# Design review: a nanobody against a bacterial cyclic nucleotide-binding domain

The starting nanobody sat against its target, a bacterial cyclic nucleotide-binding domain-containing protein, mainly through CDR2, which lay across several strands and their neighbouring loops. All structures and outcomes here were computed, and none was checked by experiment.

Target sequence: MEIIERTEEIKEKVKNTGIFKYIPEEDFKAVEKFINIIRFRKGETVISEGEITGGMFMVMKGKVEVIKNNVKIAELEEGEIFGESDILLNRNASATIKSAEDDTQIIYIIRGGIENLEKSNPSFTTIFYKNIAKTALTRLINLDKEYVKIMEKFQEMKQKEELSKLREKIFKSKE

Starting nanobody: DVQLQASGGGSVQAGGSLRLSCVASQNISILFAVGWYRQVPGSQRERVALILNLLTFYAGSVEGRFTISRDNAKNSIYLQMNNLKPEDSAVYYCRADTQGPYWGQGTQVTVSS

Modelled complex:
Amino acid sequence: MEIIERTEEIKEKVKNTGIFKYIPEEDFKAVEKFINIIRFRKGETVISEGEITGGMFMVMKGKVEVIKNNVKIAELEEGEIFGESDILLNRNASATIKSAEDDTQIIYIIRGGIENLEKSNPSFTTIFYKNIAKTALTRLINLDKEYVKIMEKFQEMKQKEELSKLREKIFKSKE
Amino acid sequence: DVQLQASGGGSVQAGGSLRLSCVASQNISILFAVGWYRQVPGSQRERVALILNLLTFYAGSVEGRFTISRDNAKNSIYLQMNNLKPEDSAVYYCRADTQGPYWGQGTQVTVSS
């Protein structure tokens, strides 16, 4: 991994990534010093399960895998955030995050910086937390949809099993 | 303006240990990315270890053998180097970076086989 220098080109890319594109210029300048951009090679670990990360992350380029108990449970692409539970809930990382491709670039926002801006820049705080809430709600809605699909498949499998047991009983009752 | 003074280098046999220290002239806050780099003559400096806030990163060649730490009360950055190998021989530089890099002068580490 490497920390990427914040050239004007990189700053513009950050401003156009995810929730930052909704943040006015003056508010972005206030948060800028708390932001680092980190580049990873394929397979490198961004966060290990159980770590205290000290901040929030967003994918600027590339893709990451979310791994819990050695099982890949999700992928996160450009604009998607992770680690927000540290900021909101003060919890250690619940999953391992690994870079899925070479040149994956991650925006890292230091927790202490966000906390300082809560006190001094209410317009940033309003936009920032509104967008985090939208992200969390979107993920919950998608999880609900996946849960319904899983439950429908489970009921289908149960019905097939019950039918097979019934067919077996019928054949056994015939000599 | 931050000035960094690295120390703790020396000569050691393979398998040995060294502890590098780097003292900053002023408070190195959480906004500073701090780390250790090393350079062999004729090569570019390479990252050995880095602390960014609470995140810690190591070069693959030193993972499990080296430990970076910082003590903000003493304005100091440390590199504990265990199970040293001849390939670890280099000049080691500490770095602190927030709006631009500050480098220490370097300390020589020599590992004999």
């Amino acid at each position: 991994m490497e920390i990427i220098e914040r050239t004007e080109e990189i700053k513009e890319k950050v401003k156009n990534t995810g929730i930052f594109k909704y943040i006015p210029e003056e508010d972005f300048k206030a948060v800028e010093k708390f932001i680092n951009i980190i580049r990873f090679r394929k397979g490198e670990t961004v966060i290990s399960e159980g770590e205290i990360t000290g901040g929030m992350f967003m994918v600027m380029k590339g893709k990451v895998e979310v791994i819990k108990n050695n099982v890949k449970i999700a992928e996160l692409e450009e604009g998607e955030i992770f680690g927000e539970s540290d900021i909101l809930l003060n919890r250690n990382a619940s999953a391992t995050i690994k870079s899925a491709e070479d040149d994956t670039q991650i925006i890292y926002i230091i927790r202490g910086g966000i906390e300082n801006l809560e006190k001094s820049n209410p317009s940033f705080t309003t936009i920032f937390y509104k967008n985090i809430a939208k992200t969390a709600l979107t993920r919950l809605i998608n999880l609900d949809k996946e849960y319904v699909k899983i439950m429908e498949k489970f009921q289908e499998m149960k019905q097939k099993e019950e039918l097979s047991k019934l067919r077996e009983k019928i054949f056994k009752s015939k000599e | 303006d931050v000035q960094l003074q690295a120390s703790g280098g020396g000569s050691v046999q393979a398998g040995g240990s060294l502890r590098l220290s780097c003292v900053a002239s002023q408070n190195i806050s959480i906004l500073f990315a701090v780390g250790w780099y090393r350079q062999v003559p004729g090569s570019q400096r390479e990252r050995v270890a880095l602390i960014l806030n609470l995140l810690t990163f190591y070069a693959g060649s030193v993972e499990g053998r080296f430990t970076i730490s910082r003590d903000n009360a003493k304005n100091s950055i440390y590199l504990q180097m265990n199970n040293l190998k001849p390939e670890d021989s280099a000049v080691y530089y500490c770095r602190a970076d927030t709006q631009g890099p500050y480098w220490g002068q370097g300390t020589q580490v020599t590992v004999s086989s």

Numbering is sequential along each chain and follows no antibody scheme. Binder Leu52 and Leu55 covered a largely hydrophobic patch around target Ile38, Phe57 and Tyr108, with binder Asn53 supplying hydrogen bonds alongside. Binder Arg47, Leu50 and Phe57 gathered around target Met1, while Leu31 in CDR1 reached a target helix.

## CDR2 and the strand surface

L54G/L55G removed two binder side chains: Leu54 had rested on target Thr53 and Gly54, and Leu55 on target Thr53, Phe57 and Tyr108. Under these substitutions, predicted affinity moved sharply downward. The mutant could not be placed reliably, probably because glycine both gives up buried surface and loosens a loop.

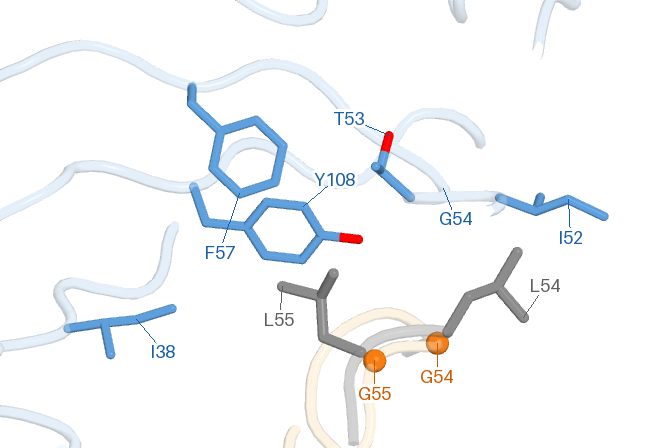
L54G/L55G laid onto the earlier pose near target Thr53, Phe57 and Tyr108, with old side chains gray, new ones orange and target residues blue. Dashes in these pictures mark polar contacts in a single prediction; a bond that most other predictions lack is treated as absent in the text.

I30L/L50V/L52S altered binder Ile30, which had grazed target Ile110; Leu50, which had met target Met1 and Ile3; and Leu52, which had covered target Asn36, Ile38 and Tyr108. In silico, affinity declined steeply relative to the incumbent, still the starting design. No dependable pose emerged. Small, polar serine may have left the strands poorly covered, although its effect was not isolated.

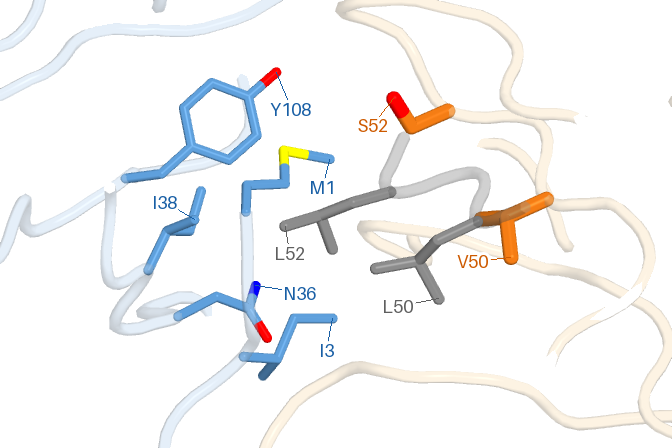
L52S and L50V beside target Met1, Ile3, Ile38 and Tyr108.

L50F/L54A/L55F replaced the binder leucines lying against target Met1 and Ile3, Thr53 and Gly54, and Phe57 and Tyr108, respectively. The combination was likely very detrimental to binding. Its placement was uncertain even though all three positions stayed nonpolar, suggesting that shape mattered as well as hydrophobicity.

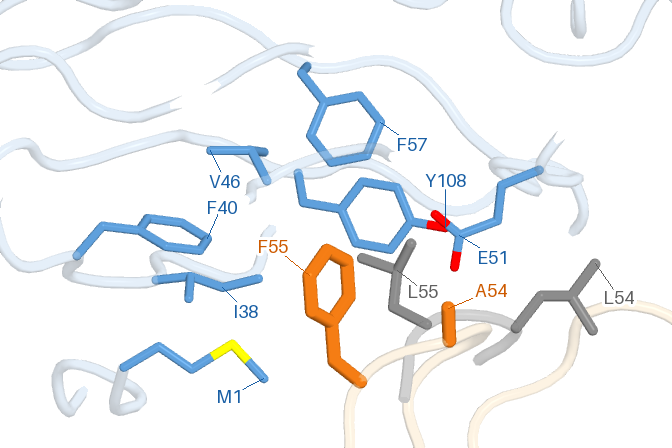
L55F and L54A with target Ile38, Phe40, Phe57 and Tyr108.

L31F/N53Q enlarged binder Leu31, which had touched target Phe34, and Asn53, which had hydrogen-bonded to target Tyr108 and the Gly54 backbone. If it were made, binding would probably be compromised. The new contacts were unresolved, but glutamine's extra methylene could have carried the amide past its partners.

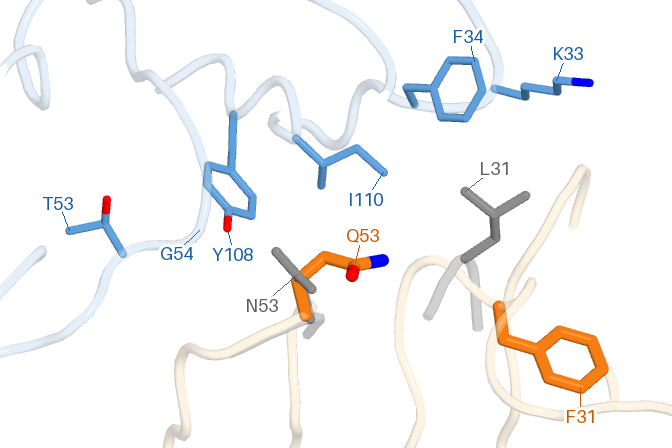
L31F/N53Q near target Phe34, Gly54 and Tyr108.

L50V/L52E/F57K shortened binder Leu50 beside target Ile3 and put charges in place of Leu52, over the strands, and Phe57, against target Met1 and Phe40. Modelled affinity fell a long way, and no clear pose remained. Burying glutamate against target Ile38 was one plausible cost.

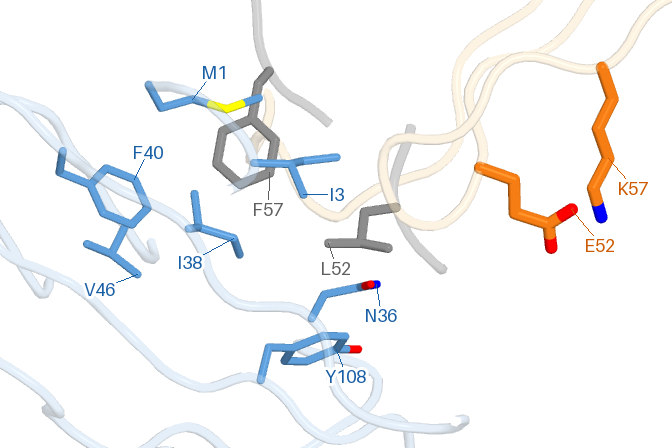
L52E and F57K among target Met1, Ile38, Phe40 and Tyr108.

L55Y/F57S/Q99R changed binder Leu55 beside target Tyr108, binder Phe57 beside target Met1 and Phe40, and Gln99 in CDR3, which had no regular partner. Computed affinity declined greatly relative to the incumbent. With no trustworthy pose, the contacts could not identify the responsible substitution.

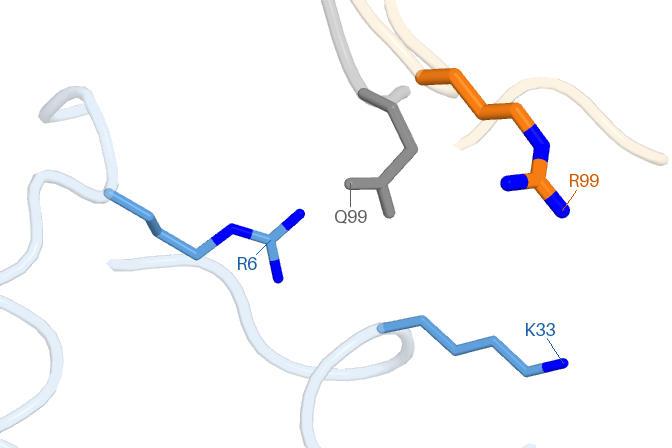
Q99R laid onto the earlier pose near target Arg6 and Lys33.

L50R/L52P/F57M replaced three binder residues that together had covered target Met1, Ile3, Asn36, Ile38, Phe40 and Tyr108. It was predicted to be highly detrimental to binding, and the starting design remained the incumbent. The pose was indeterminate; proline may have distorted CDR2, and arginine may have suited its nonpolar surroundings poorly.

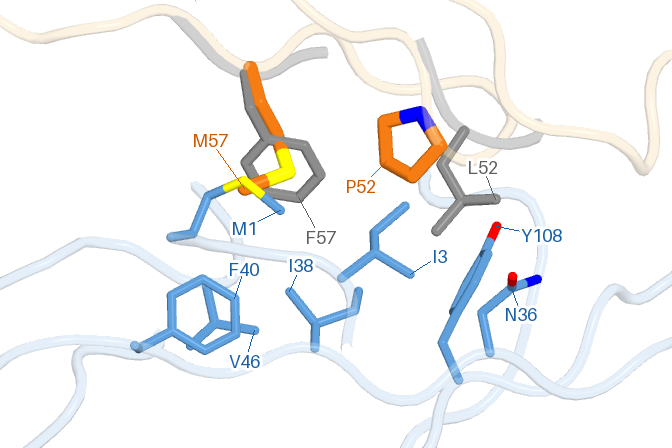
L52P and F57M overlaid on the earlier pose by target Met1, Ile38, Phe40 and Tyr108.

## CDR1 and the rim of the strand patch

F32N/L55Y changed binder Phe32, which had made no lasting contact, and Leu55, which had lain against target Thr53, Phe57 and Tyr108. If it were made, binding would probably be improved, and it became the incumbent. In a shifted pose, binder Tyr55 nestled among target Met1, Ile38, Phe40, Phe57 and Tyr108 and hydrogen-bonded to the Val46 backbone. Binder Asn32 met target Ile110, and binder Phe57 gained target Glu2, Ile3 and Ile38, while binder Leu31 and Arg47 lost their contacts.

Tyrosine seemed suited to a hydrophobic hollow with a backbone partner at its edge. However, L55Y had also appeared in a losing mutant, so its companions mattered and it could not take sole credit.

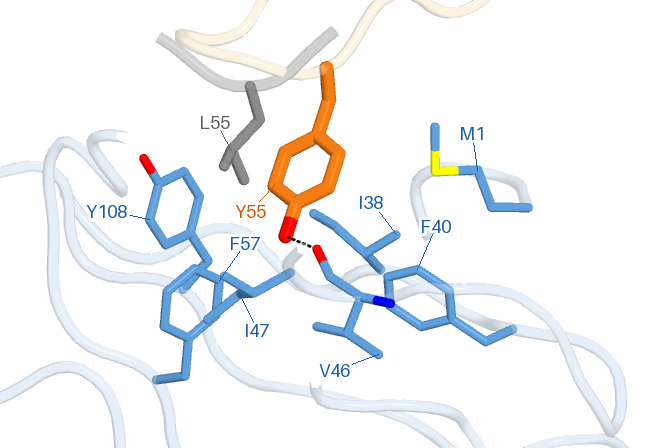
L55Y among target Met1, Ile38, Phe40, Val46, Phe57 and Tyr108.

T56V/F57E, made on this new background, altered binder Thr56, which had brushed target Met1, and binder Phe57, which had covered the target's first three residues and Ile38. Under this pair, predicted affinity dropped sharply. No reliable pose was found. Glutamate may have sacrificed the ring's packing without finding a compensating interaction.

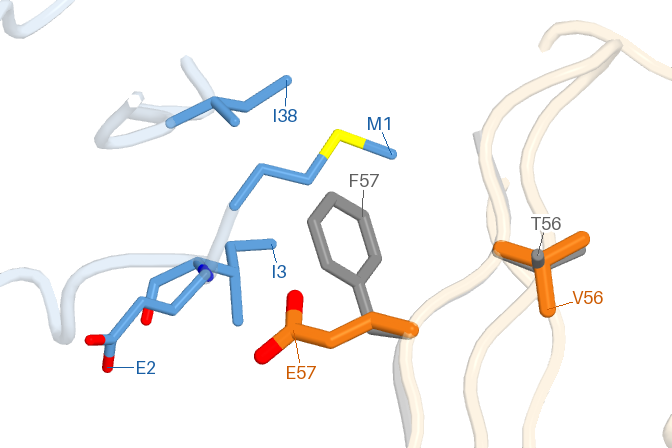
T56V/F57E laid onto the earlier pose beside target Met1, Glu2, Ile3 and Ile38.

L31Y/L54Q/T98S changed binder Leu31, now without a steady partner; Leu54, against target Thr53; and Thr98, which had skimmed target Lys33 and Phe34. In silico, affinity improved over the incumbent, and all three were carried forward. Binder Tyr31 lay against target Phe34, Gly112, Gly113 and Asn116, hydrogen-bonding to Asn116 and, through its own backbone, to target Asn36. Binder Gln54 bonded to target Tyr108 and the Thr53 backbone, whereas Ser98 made no consistent contact. The target's two helical glycines plausibly left room for a flat ring, though the gain could equally have come from the glutamine.

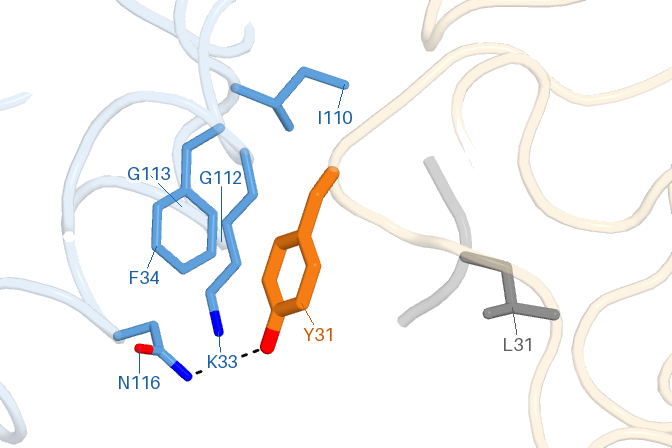
L31Y by target Phe34, Gly112, Gly113 and Asn116, with the old binder laid onto the new pose.

Y31F/N32T/Y55K replaced binder Tyr31 on the helices, Asn32, by then hydrogen-bonded to target Arg6 and the Lys33 backbone, and Tyr55 in its hollow. It was likely severely detrimental to binding. The pose moved, both substituted CDR1 residues disengaged, and binder Asn53 lost its hydrogen bonds. Binder Lys55 kept the bond to target Val46 and formed a salt bridge with target Glu51, which apparently could not repay those losses.

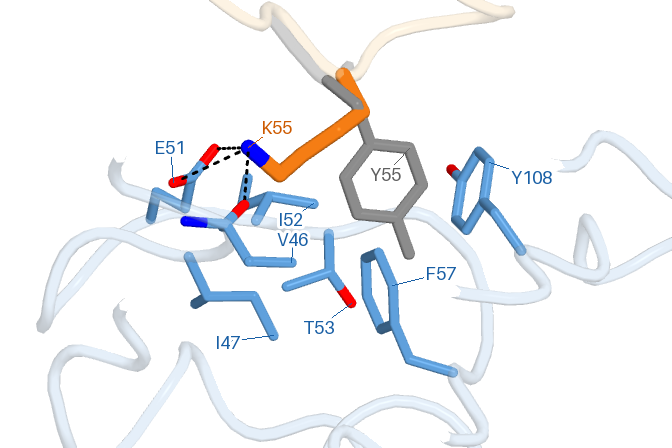
Y55K near target Val46, Glu51, Phe57 and Tyr108, with the old binder laid onto the new pose.

L52F/N53V/Y55T altered the three binder residues clustered on target Tyr108, of which Asn53 and Tyr55 had also bonded to the target backbone. If it were made, binding would probably be badly compromised. The complex was unresolved. Valine's side chain cannot hydrogen-bond, and threonine was presumably too short to reach target Val46.

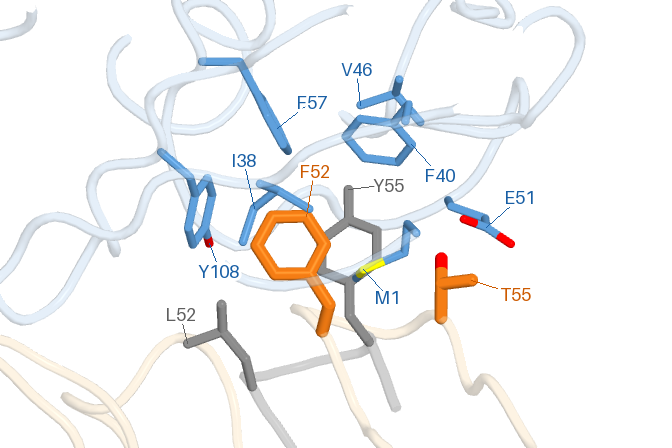
L52F and Y55T with target Ile38, Val46, Phe57 and Tyr108.

## The target's N-terminal segment and CDR3

A33Y/Y55N/F57W changed binder Ala33, lightly touching target Ile3 and Asn36; Tyr55, in the hollow; and Phe57, along the target's N-terminus. Expected affinity moved far downward, with no convincing placement. Two larger rings may have crowded target Ile3 while asparagine underfilled the hollow.

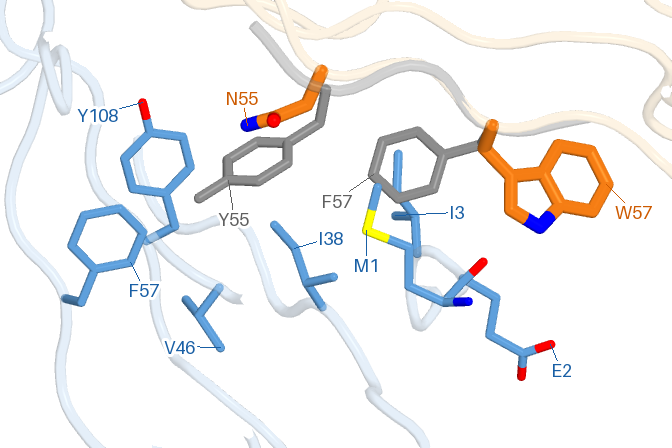
Y55N and F57W overlaid on the earlier pose near target Met1, Ile3, Val46 and Tyr108.

I30E/F57D/Q99N replaced binder Ile30, at the fringe of target Ile110 and Gly112; Phe57, on target Met1, Glu2, Ile3 and Ile38; and Gln99, which had come to rest on target Arg6. Computed affinity improved, making this the incumbent. Binder Asp57 stayed against target Glu2 and Ile3 and hydrogen-bonded to the Ile3 backbone, while the unchanged binder Asp97 gained a salt bridge with target Arg6. Binder Glu30 and Asn99 made only glancing contact. Either new polar interaction could have helped, and aspartate's shorter reach may have fitted the backbone where the earlier glutamate did not.

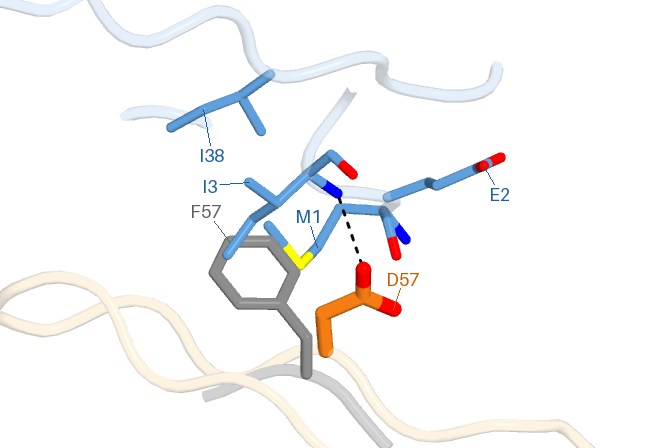
F57D beside target Met1, Glu2, Ile3 and Ile38.

E30D/Q54E/D57A changed binder Glu30, marginally touching target Ile110; Gln54, bonded to target Thr53 and Tyr108; and Asp57, bonded to target Ile3. It was predicted to be strongly detrimental to binding. No pose could be trusted, but lost hydrogen bonds were a plausible cause: glutamate lacks glutamine's donor group, and alanine has no polar side chain.

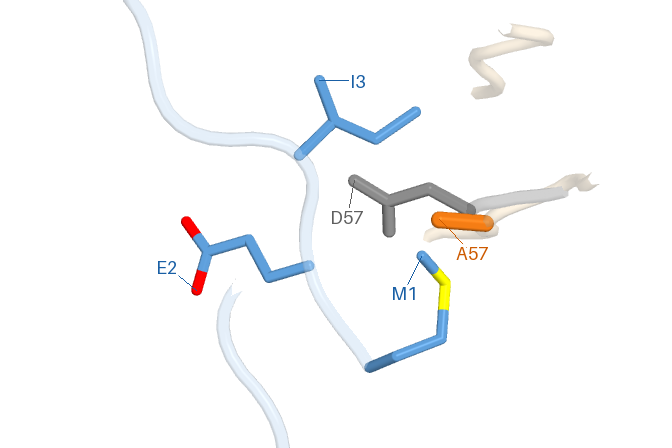
D57A laid onto the earlier pose by target Met1, Glu2 and Ile3.

T56I/D97E/N99S lengthened binder Asp97, the partner of target Arg6, and changed binder Thr56 and Asn99, which had grazed target Met1 and Lys33, respectively. If it were made, binding would probably be about the same, so the incumbent stayed. Binder Glu97 preserved the salt bridge, suggesting that charge mattered more than length here. Elsewhere, binder Asn53 lost its bond to target Gly54 and binder Asp57 gained contact with target Met1.

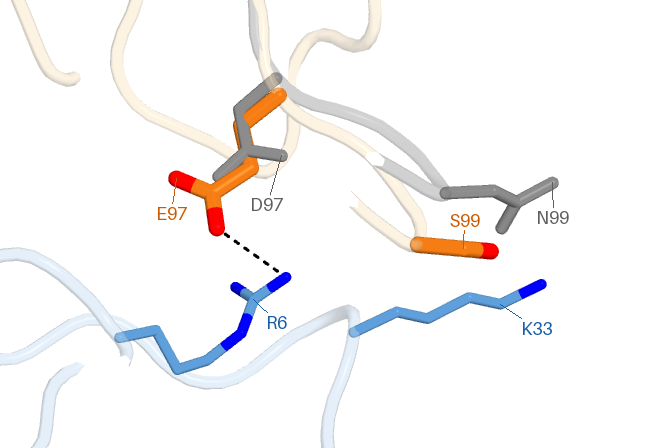
D97E and N99S near target Arg6 and Lys33.

T56A/D97Y again altered binder Thr56, at the edge of target Met1, and Asp97, paired with target Arg6. Under these substitutions, predicted affinity moved downward. Binder Tyr97 still leaned on the arginine but formed no salt bridge. Since Ala56 remained peripheral, the lost charge was the likelier cause, although binder Asn32 also lost a hydrogen bond to target Asn36.

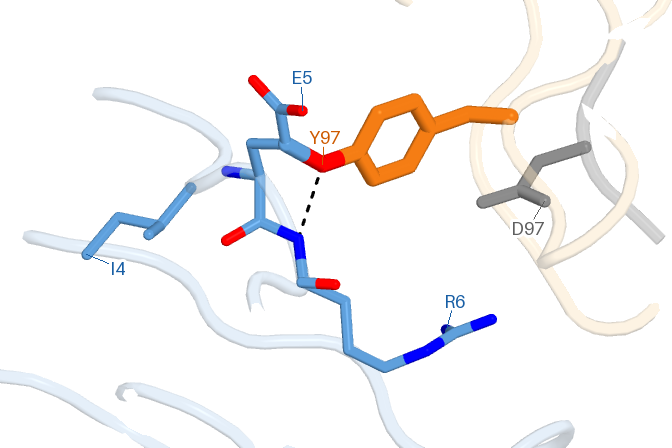
D97Y beside target Ile4, Glu5 and Arg6.

## The whole interface

The best design combined I30E/L31Y/F32N/L54Q/L55Y/F57D/T98S/Q99N. It had a confidently modelled interface and was predicted to bind far better than the start.

Final nanobody: DVQLQASGGGSVQAGGSLRLSCVASQNISEYNAVGWYRQVPGSQRERVALILNQYTDYAGSVEGRFTISRDNAKNSIYLQMNNLKPEDSAVYYCRADSNGPYWGQGTQVTVSS

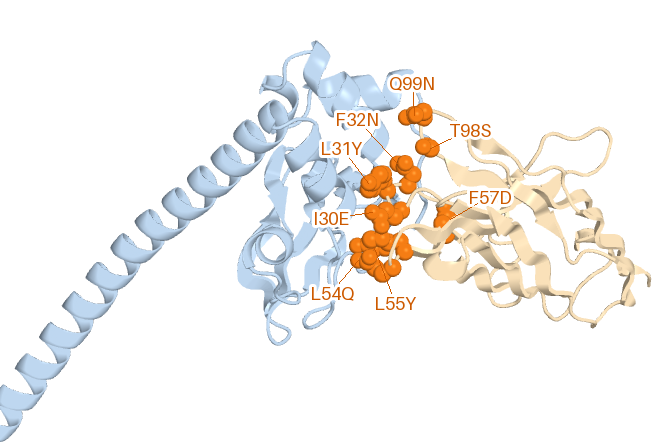
The final complex, with the target pale blue, the binder pale orange and side chains that differ from the start shown as orange spheres.

The predictions favored a hydrophobic centre surrounded by hydrogen bonds, many to the target's backbone. Because substitutions always came in groups, the preference at each position remained an inference. At the centre, the favored binder residues were Leu50 against target Ile3, Leu52 across the strands, and Tyr55 filling the hollow while reaching target Val46. Around them were binder Tyr31 against the helices, a small amide at 32 near target Lys33 and Asn36, and amides at 53 and 54 bonding to target Tyr108 and the adjacent loop. The target's N-terminal segment suited aspartate at binder 57 and either acidic residue at 97, facing target Arg6.

Binder positions 30, 56, 98 and 99 made little contact in the end. The predictions disfavored combinations that shrank position 55, replaced the leucines at 50 or 52, exchanged Asn53, or removed the charge at 97. Even conservative swaps deserved caution, since side-chain length appeared to matter wherever the partner was the target's backbone.